# Nanobody mutations against ribosomal-protein-alanine N-acetyltransferase

The target is ribosomal-protein-alanine N-acetyltransferase from Paracoccaceae.

Target sequence: MIAKALTETHALAFNDARPWSEQEFEELLKQNRVTLIGDAQSFILARQVADEIEILTLATHPSLHRQGYSTKNLENLVTQARENDASTIFLEVAADNRPAIALYDKAGFAQIATRPAYYARTHGAPVDALILQKKLDPA

Starting nanobody (VHH), numbered sequentially along the chain: EVQLVESGGGLVQTGDSLRLSCAASGSDFSGYDMAWFRQAPGKQRELVARVFSGGSTDYADFAKVRFTISRDTAKQTVYLQMSSLRPEDTAVYYCAVSRFKDYYWGQGTQVTVSS

Here is the predicted structure of the unmutated complex.
């Protein structure tokens, strides 16, 4: 049920490589270390392993863009990360995804690495993936 | 099927160096990130270092100066060169490989640093 709704939002909000399938959301949501922040129309799917949290995806339904939902979800993730004693949050984002990069920059993420030519593009050169990281204060 | 085998741990003295190795088998891991974590008694498991697919690296603050991560993609092996070891580095060291929803751990290798 929830995986289908997440899939629909992800497909409409897709900006990086490809939409994820319902099965992919189902498999991730079964993992104890995976957390959903927000709801089916605006969400972050995050995974904590040891002292690190990875944002696996962030999606907001296009009808809800520019209303602060993604920012709020990031703030909630940071709060939860501190409560769970995470030291860092990191993610990867396509270098041509300017709105997402701006969102993460404002949220205090910094680039720590690049995967060269990671995302294929049908009509152009491949695009780098940027690895962005936010370090958290000790709890 | 998937196997991660760590080696190179042991008992050493303060100031010594060690090189840990972790060989991954059972799949093609060329597109995976490879990492070392450690867990001291009574502590949370923590990242030591990661090498991303594509070659970039990331280090925990405690490791930036004294430790170097590297990988041999053809051998599917990740290494951790540890220098100037201190008693505080005593822990079980685990390798990990990850990509998207896949996350695999090794069994761990003990490193003990005596005074």

All structures and binding effects here come from computed models of the complex, not from measurements.

## F to L at position 52, F to I at position 100

Predicted binding is much weaker than for the starting design, which remains the baseline. In that design, binder F52 in CDR2 rests on target strand residues I112, A113, R115 and I131, while F100 in CDR3 lies against target W20, E24 and L28. Both rings become smaller aliphatic groups, but the variant cannot be placed reliably, so its contacts are unknown.

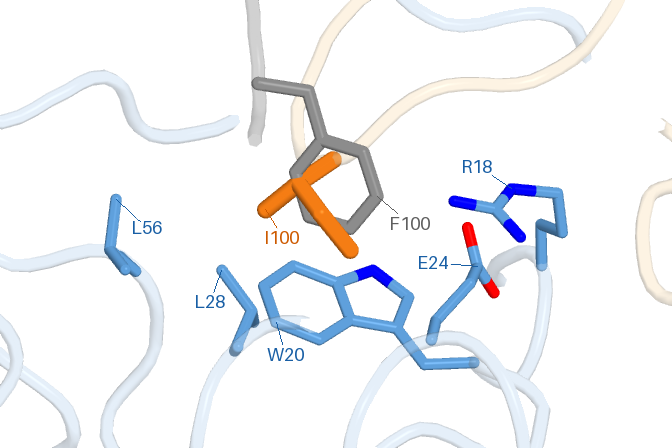
F to I at position 100 near target W20, E24 and L28, with the old side chain gray, the new one orange and target residues blue. Here and below, any dashes link polar atoms that lie close in one sampled model; the discussion ignores those that don't recur across predictions.

## F to V at position 52, S to D at position 53

This pair also weakens predicted binding sharply. Binder S53, in CDR2, hydrogen-bonds to target R115 in the baseline. Aspartate could in principle pair with that arginine, whereas valine offers much less packing surface than phenylalanine. Without a dependable model of the complex, neither effect can be checked.

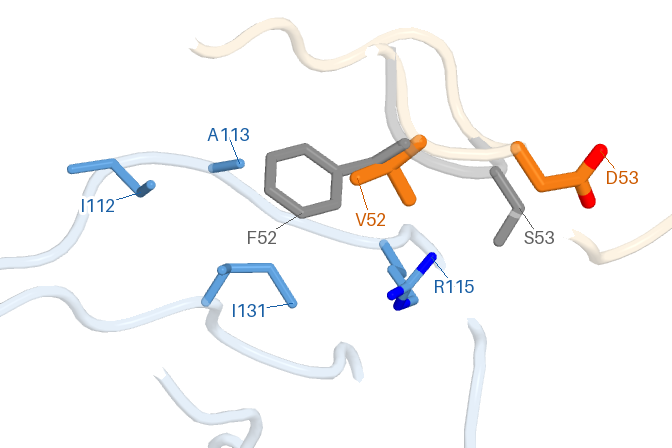
F to V at position 52 and S to D at position 53, overlaid on the baseline pose beside target I112, A113, R115 and I131.

## R to T at position 50, F to Y at position 100

The variant is predicted to bind much more weakly. Binder R50, in CDR2, forms a salt bridge with target E52 that a short, neutral threonine cannot reproduce. That loss is a plausible cause, but the variant's placement is uncertain, and the hydroxyl added at position 100 may contribute.

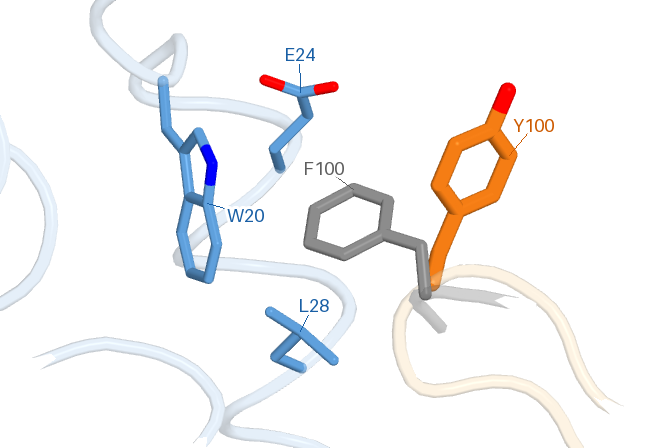
F to Y at position 100, superimposed on the baseline pose with target W20, E24 and L28.

## F to I at position 52, F to V at position 100

Again, predicted binding is far weaker. Compact, beta-branched side chains replace the rings that cover the target strands around I112 and I131 and the helix bearing E24 and L28. No trustworthy arrangement emerges, so the loss cannot be assigned to either site.

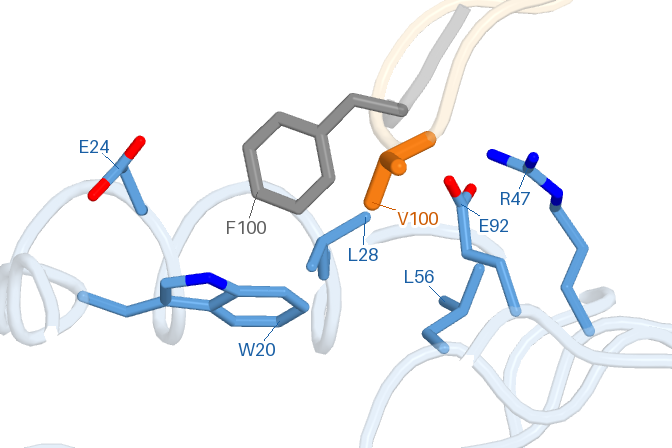
F to V at position 100 among target W20, E24, L28 and R47.

## G to L at position 54, F to Y at position 100

These mutations give weaker predicted binding. In CDR2, binder L54 packs against target P116, which glycine only grazes. Binder Y100 keeps the backbone hydrogen bond to target R47 but leaves W20, E24 and L28.

Binder S53 also loses its bond to target R115, and binder S56 loses contact with target A113 and T114. Leucine may disturb CDR2, although the tyrosine's share is not isolated.

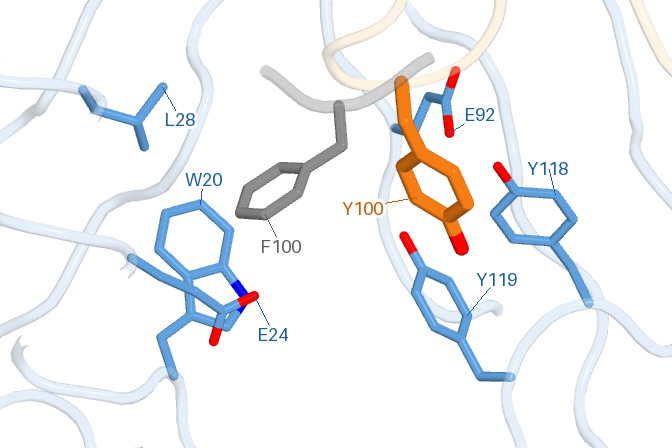
F to Y at position 100 with target W20, E24, L28 and Y118.

## F to P at position 52, K to R at position 101

Predicted binding falls far below the baseline. Binder K101, in CDR3, lies against target E27 and L28 and forms a salt bridge with E27. Arginine preserves that charge, while proline removes the ring at position 52 and constrains the backbone. Proline seems the likelier cause, though the complex is too uncertain to show it.

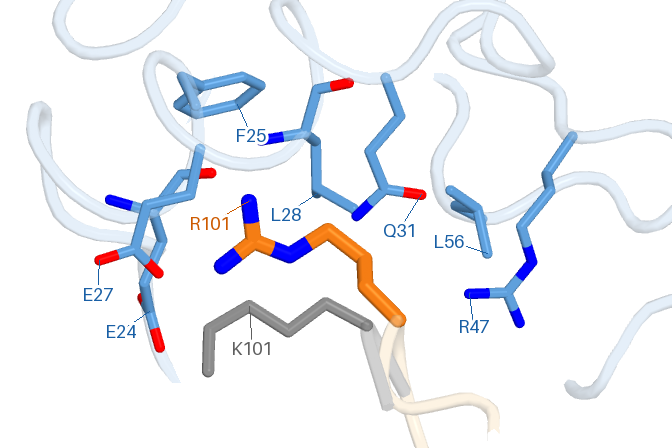
K to R at position 101, laid over the baseline pose near target E24, E27, L28 and R47.

## R to L at position 50, S to Q at position 53

The result is much weaker predicted binding. Leucine cannot maintain the salt bridge to target E52, and glutamine may be too long to reproduce serine's hydrogen bond to target R115. Both ideas rest on the baseline contacts, since the variant has no reliable docking position.

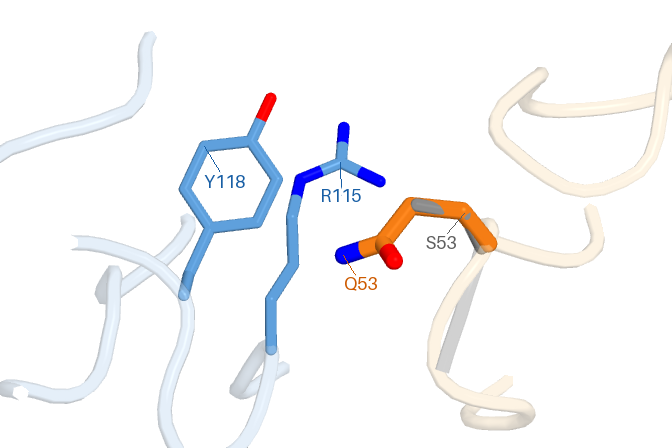
S to Q at position 53, overlaid on the baseline pose beside target R115 and Y118.

## S to F at position 56, F to P at position 100

Predicted binding is stronger, and this variant becomes the baseline. In CDR2, binder F56 lies against target A113 and T114, giving up serine's hydrogen bond to the T114 backbone. Binder P100 keeps the backbone bond to target R47 but drops the packing against W20, E24 and L28. Binder K101 also leaves target L28, and binder Y103 leaves target R33.

The contacts, mostly losses, do not readily explain the gain. Broader packing at position 56 or a stiffer CDR3 might contribute, and the ring at position 100 appears dispensable.

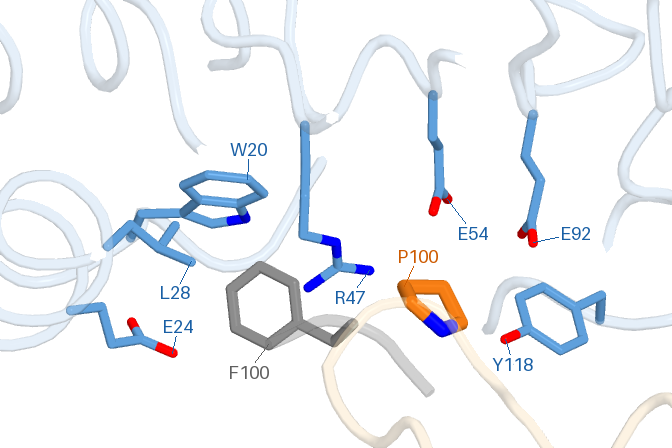
F to P at position 100 with target W20, E24, L28 and R47.

## F to V at position 52, D to E at position 58

Against the new baseline, predicted binding is much weaker. Binder D58, in CDR2, touches target I112 and hydrogen-bonds to Q133. Glutamate lengthens that side chain while valine shrinks the neighboring contact at position 52. Either could spoil the fit to the strands, but there is no credible model of the new contacts.

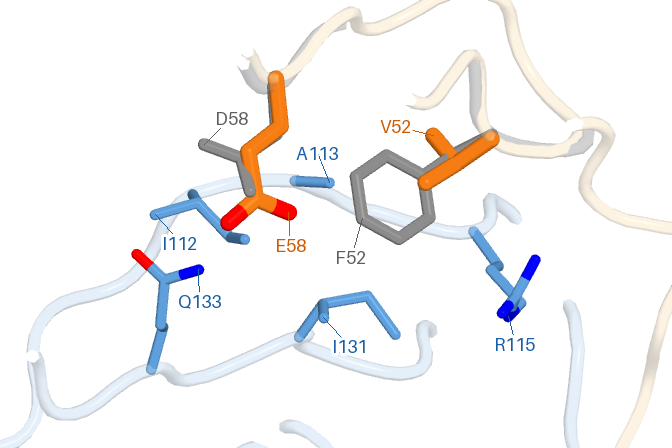
F to V at position 52 and D to E at position 58, set on the baseline pose with target I112, A113, I131 and Q133.

## F to L at position 52, R to L at position 99

A large drop in predicted binding follows. Binder L52 keeps target I131 and reaches R115, but loses I112 and A113. In CDR3, L99 makes a backbone hydrogen bond to target R47, which the original arginine hardly contacts. Binder S98 also bonds to R47, and binder R50 meets target F90.

These gains may be outweighed by the lost strand packing and by binder D33 approaching the similarly charged target E92.

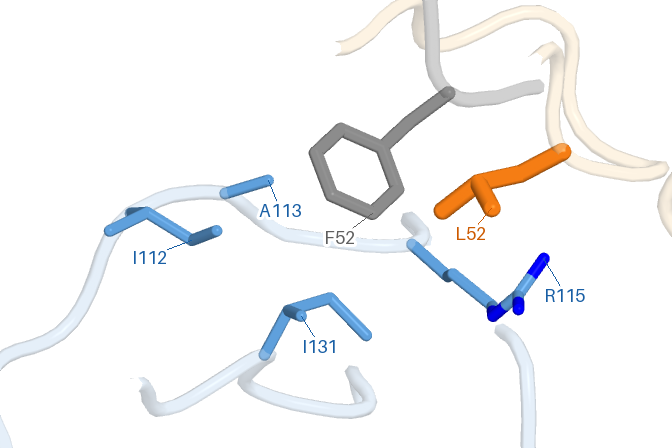
F to L at position 52 beside target I112, A113, R115 and I131.

## F to E at position 56, D to N at position 58

Together these strengthen predicted binding, and both are carried forward. Binder E56 stays against target A113 and trades packing on T114 for a hydrogen bond to its backbone, as the original serine had. Binder N58 retains aspartate's contacts with target I112 and Q133.

The restored bond may help, as may removing a negative charge that sits near target E52 in the starting design. The variant does not separate these effects.

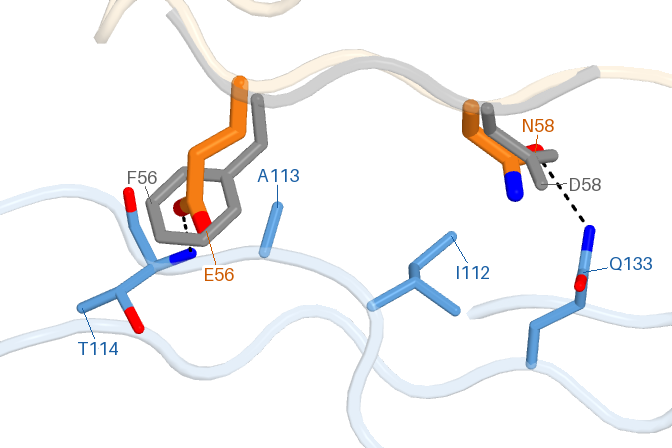
F to E at position 56 and D to N at position 58 with target I112, A113, T114 and Q133.

## D to R at position 33, P to N at position 100

Binding is predicted to be far weaker. Binder D33, in CDR1, forms a salt bridge with target R115. Arginine instead pairs with target E54 and E92 and touches F90, but comes near the positive R47. Binder N100 keeps the backbone bond to R47, while binder F52 slips off target I112 and A113. The new salt bridges apparently do not compensate for the disrupted interactions.

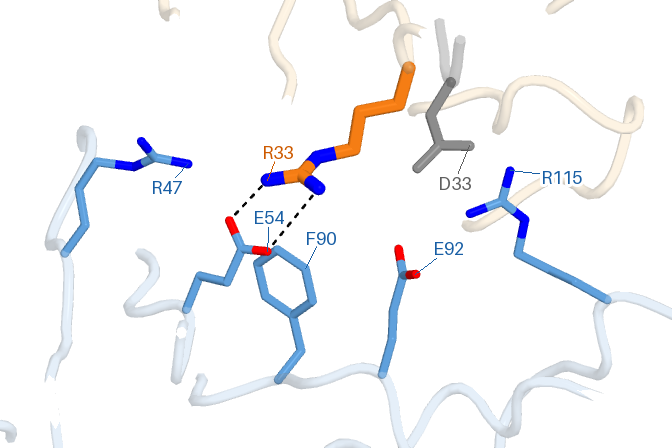
D to R at position 33 among target R47, E54, F90, E92 and R115.

## F to Y at position 52, P to L at position 100

Predicted binding is essentially unchanged, so the baseline stays. Binder Y52 holds target A113 and I131 but not I112, and binder N58 loses its bond to target Q133. Binder L100 preserves the backbone bond to target R47. Tyrosine's tolerance suggests that an aromatic ring suits position 52, although the two mutations could offset each other.

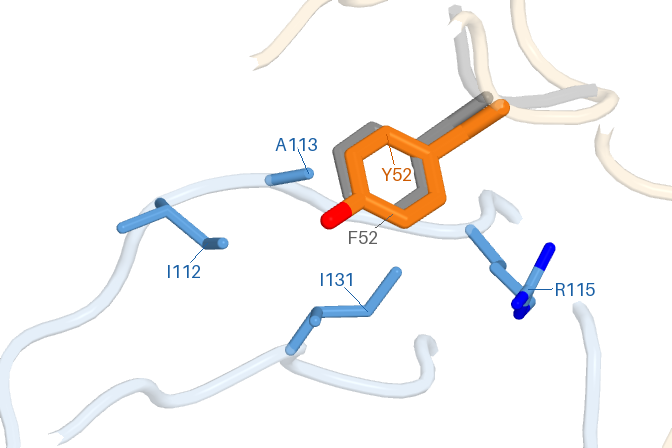
F to Y at position 52 near target I112, A113, R115 and I131.

## N to L at position 58, Y to M at position 103

This variant has weaker predicted binding. Binder L58 still touches target I112, but its nonpolar side chain cannot hydrogen-bond to Q133. In CDR3, M103 rests on target V49 as tyrosine does, yet binder P100 loses its backbone bond to target R47. With packing preserved at both mutated sites, the missing hydrogen bonds may account for part of the decline.

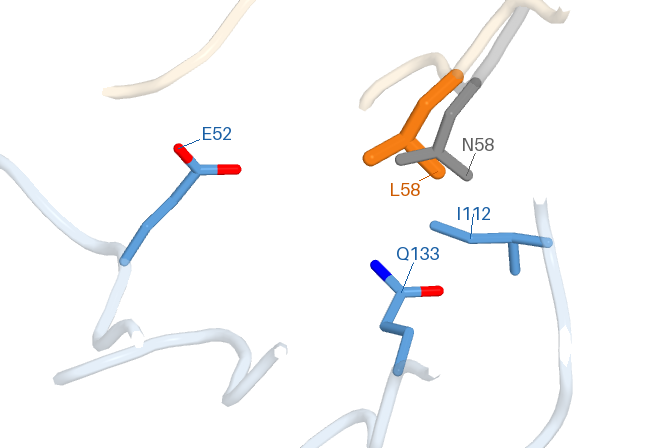
N to L at position 58 beside target E52, I112 and Q133.

## R to H at position 50, S to W at position 53

Predicted binding weakens greatly. Histidine is shorter than arginine and mostly neutral, making it a poor salt-bridge partner for target E52. Tryptophan adds considerable bulk where serine bonds to target R115. Either could be disruptive, but the modelled complex is too uncertain to tell.

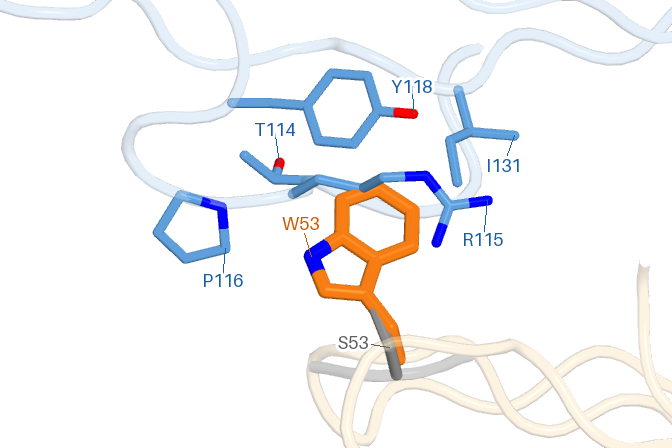
S to W at position 53, superimposed on the baseline pose with target T114, R115, P116 and Y118.

## P to H at position 100, K to R at position 101

The pair yields stronger predicted binding and enters the baseline. Binder H100 keeps the backbone bond to target R47. In the preceding baseline, binder K101 forms a salt bridge with target E24 and sits near the positive R18. R101 does both, while adding packing against target W20 and L28 and its own backbone bond to R47.

Arginine's longer reach and flat guanidinium group may suit this partly acidic, partly hydrophobic patch, though histidine could also help by freeing the loop.

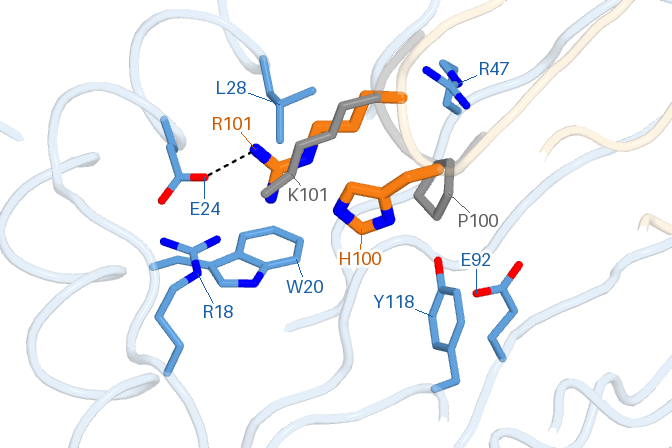
P to H at position 100 and K to R at position 101 with target R18, W20, E24, L28 and R47.

## E to R at position 56, R to I at position 101

Here predicted binding is much weaker. Binder R56 remains on target A113 but loses the bond to the T114 backbone. Binder I101 contacts target E27 and L28 and bonds through its backbone to Q31 and R47, giving up W20 and the E24 salt bridge.

Elsewhere, binder N58 loses its bond to target Q133, and framework Q44 and E46 lose packing on target A50 and D51, respectively. Such scattered changes suggest a shift across the interface.

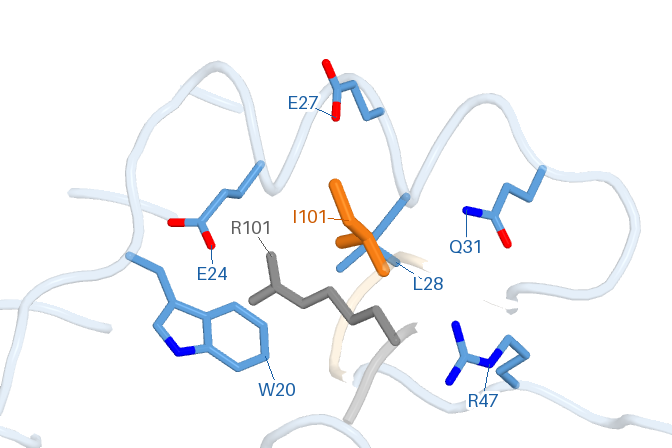
R to I at position 101 among target W20, E24, E27, L28, Q31 and R47.

## D to N at position 33, Y to E at position 103

These mutations leave predicted binding far weaker. Binder N33 reduces the salt bridge with target R115 to a hydrogen bond, and the binder's G31 backbone also bonds to that arginine. Binder E103 leaves target V49 and pairs with target R33. The new polar contacts seem a poor exchange for the original charge pair and hydrophobic packing, though either mutation could dominate.

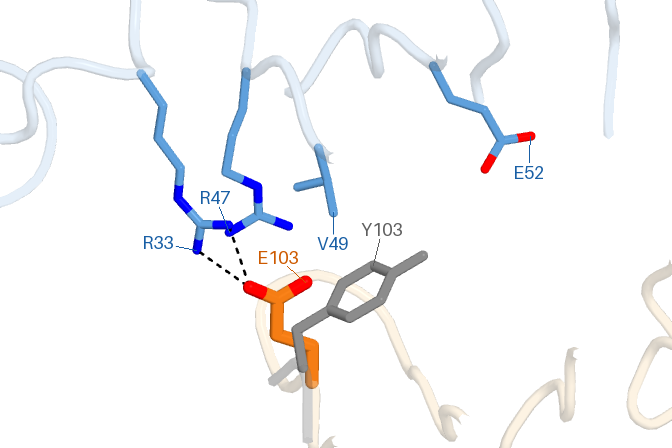
Y to E at position 103 near target R33, R47, V49 and E52.

## The design with E56, N58, H100 and R101

The best design overall carries S to E at position 56, D to N at position 58, F to H at position 100 and K to R at position 101. Its predicted binding is much stronger than the starting nanobody's, and its interface is modelled with confidence.

Final sequence: EVQLVESGGGLVQTGDSLRLSCAASGSDFSGYDMAWFRQAPGKQRELVARVFSGGETNYADFAKVRFTISRDTAKQTVYLQMSSLRPEDTAVYYCAVSRHRDYYWGQGTQVTVSS

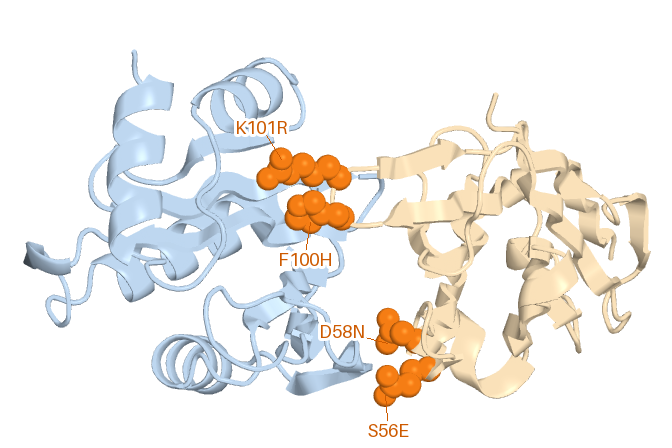
The whole final complex, with the target pale blue, the binder pale orange and side chains that differ from the start as orange spheres.

## What this target wants from a binder

Along the target strands, the predictions favor an aromatic ring at binder position 52, over target I112, A113 and I131. Nearby they favor polar side chains that both pack and hydrogen-bond: binder E56 at target A113 and T114, and N58 at target I112 and Q133. They also favor retaining binder D33 and S53 against target R115, and binder R50 against target E52.

In CDR3, the preferred model uses position 100 for a backbone bond to target R47, arginine at 101 to reach target W20, E24 and L28, and tyrosine at 103 to cover target V49. Framework F37, Q44 to L47 and W105 meet target residues 49 to 52, and binder D61 pairs with target K135, though no mutation tests these.

The predictions argue against nonaromatic residues at binder position 52, removing the charges at 33 or 50, replacing the small serine at 53, and putting purely hydrophobic residues at 58 or 101. Each preference is inferred from paired mutations. Overall, the models favor adding contacts while preserving the established ones, since a new salt bridge does not by itself ensure stronger predicted binding.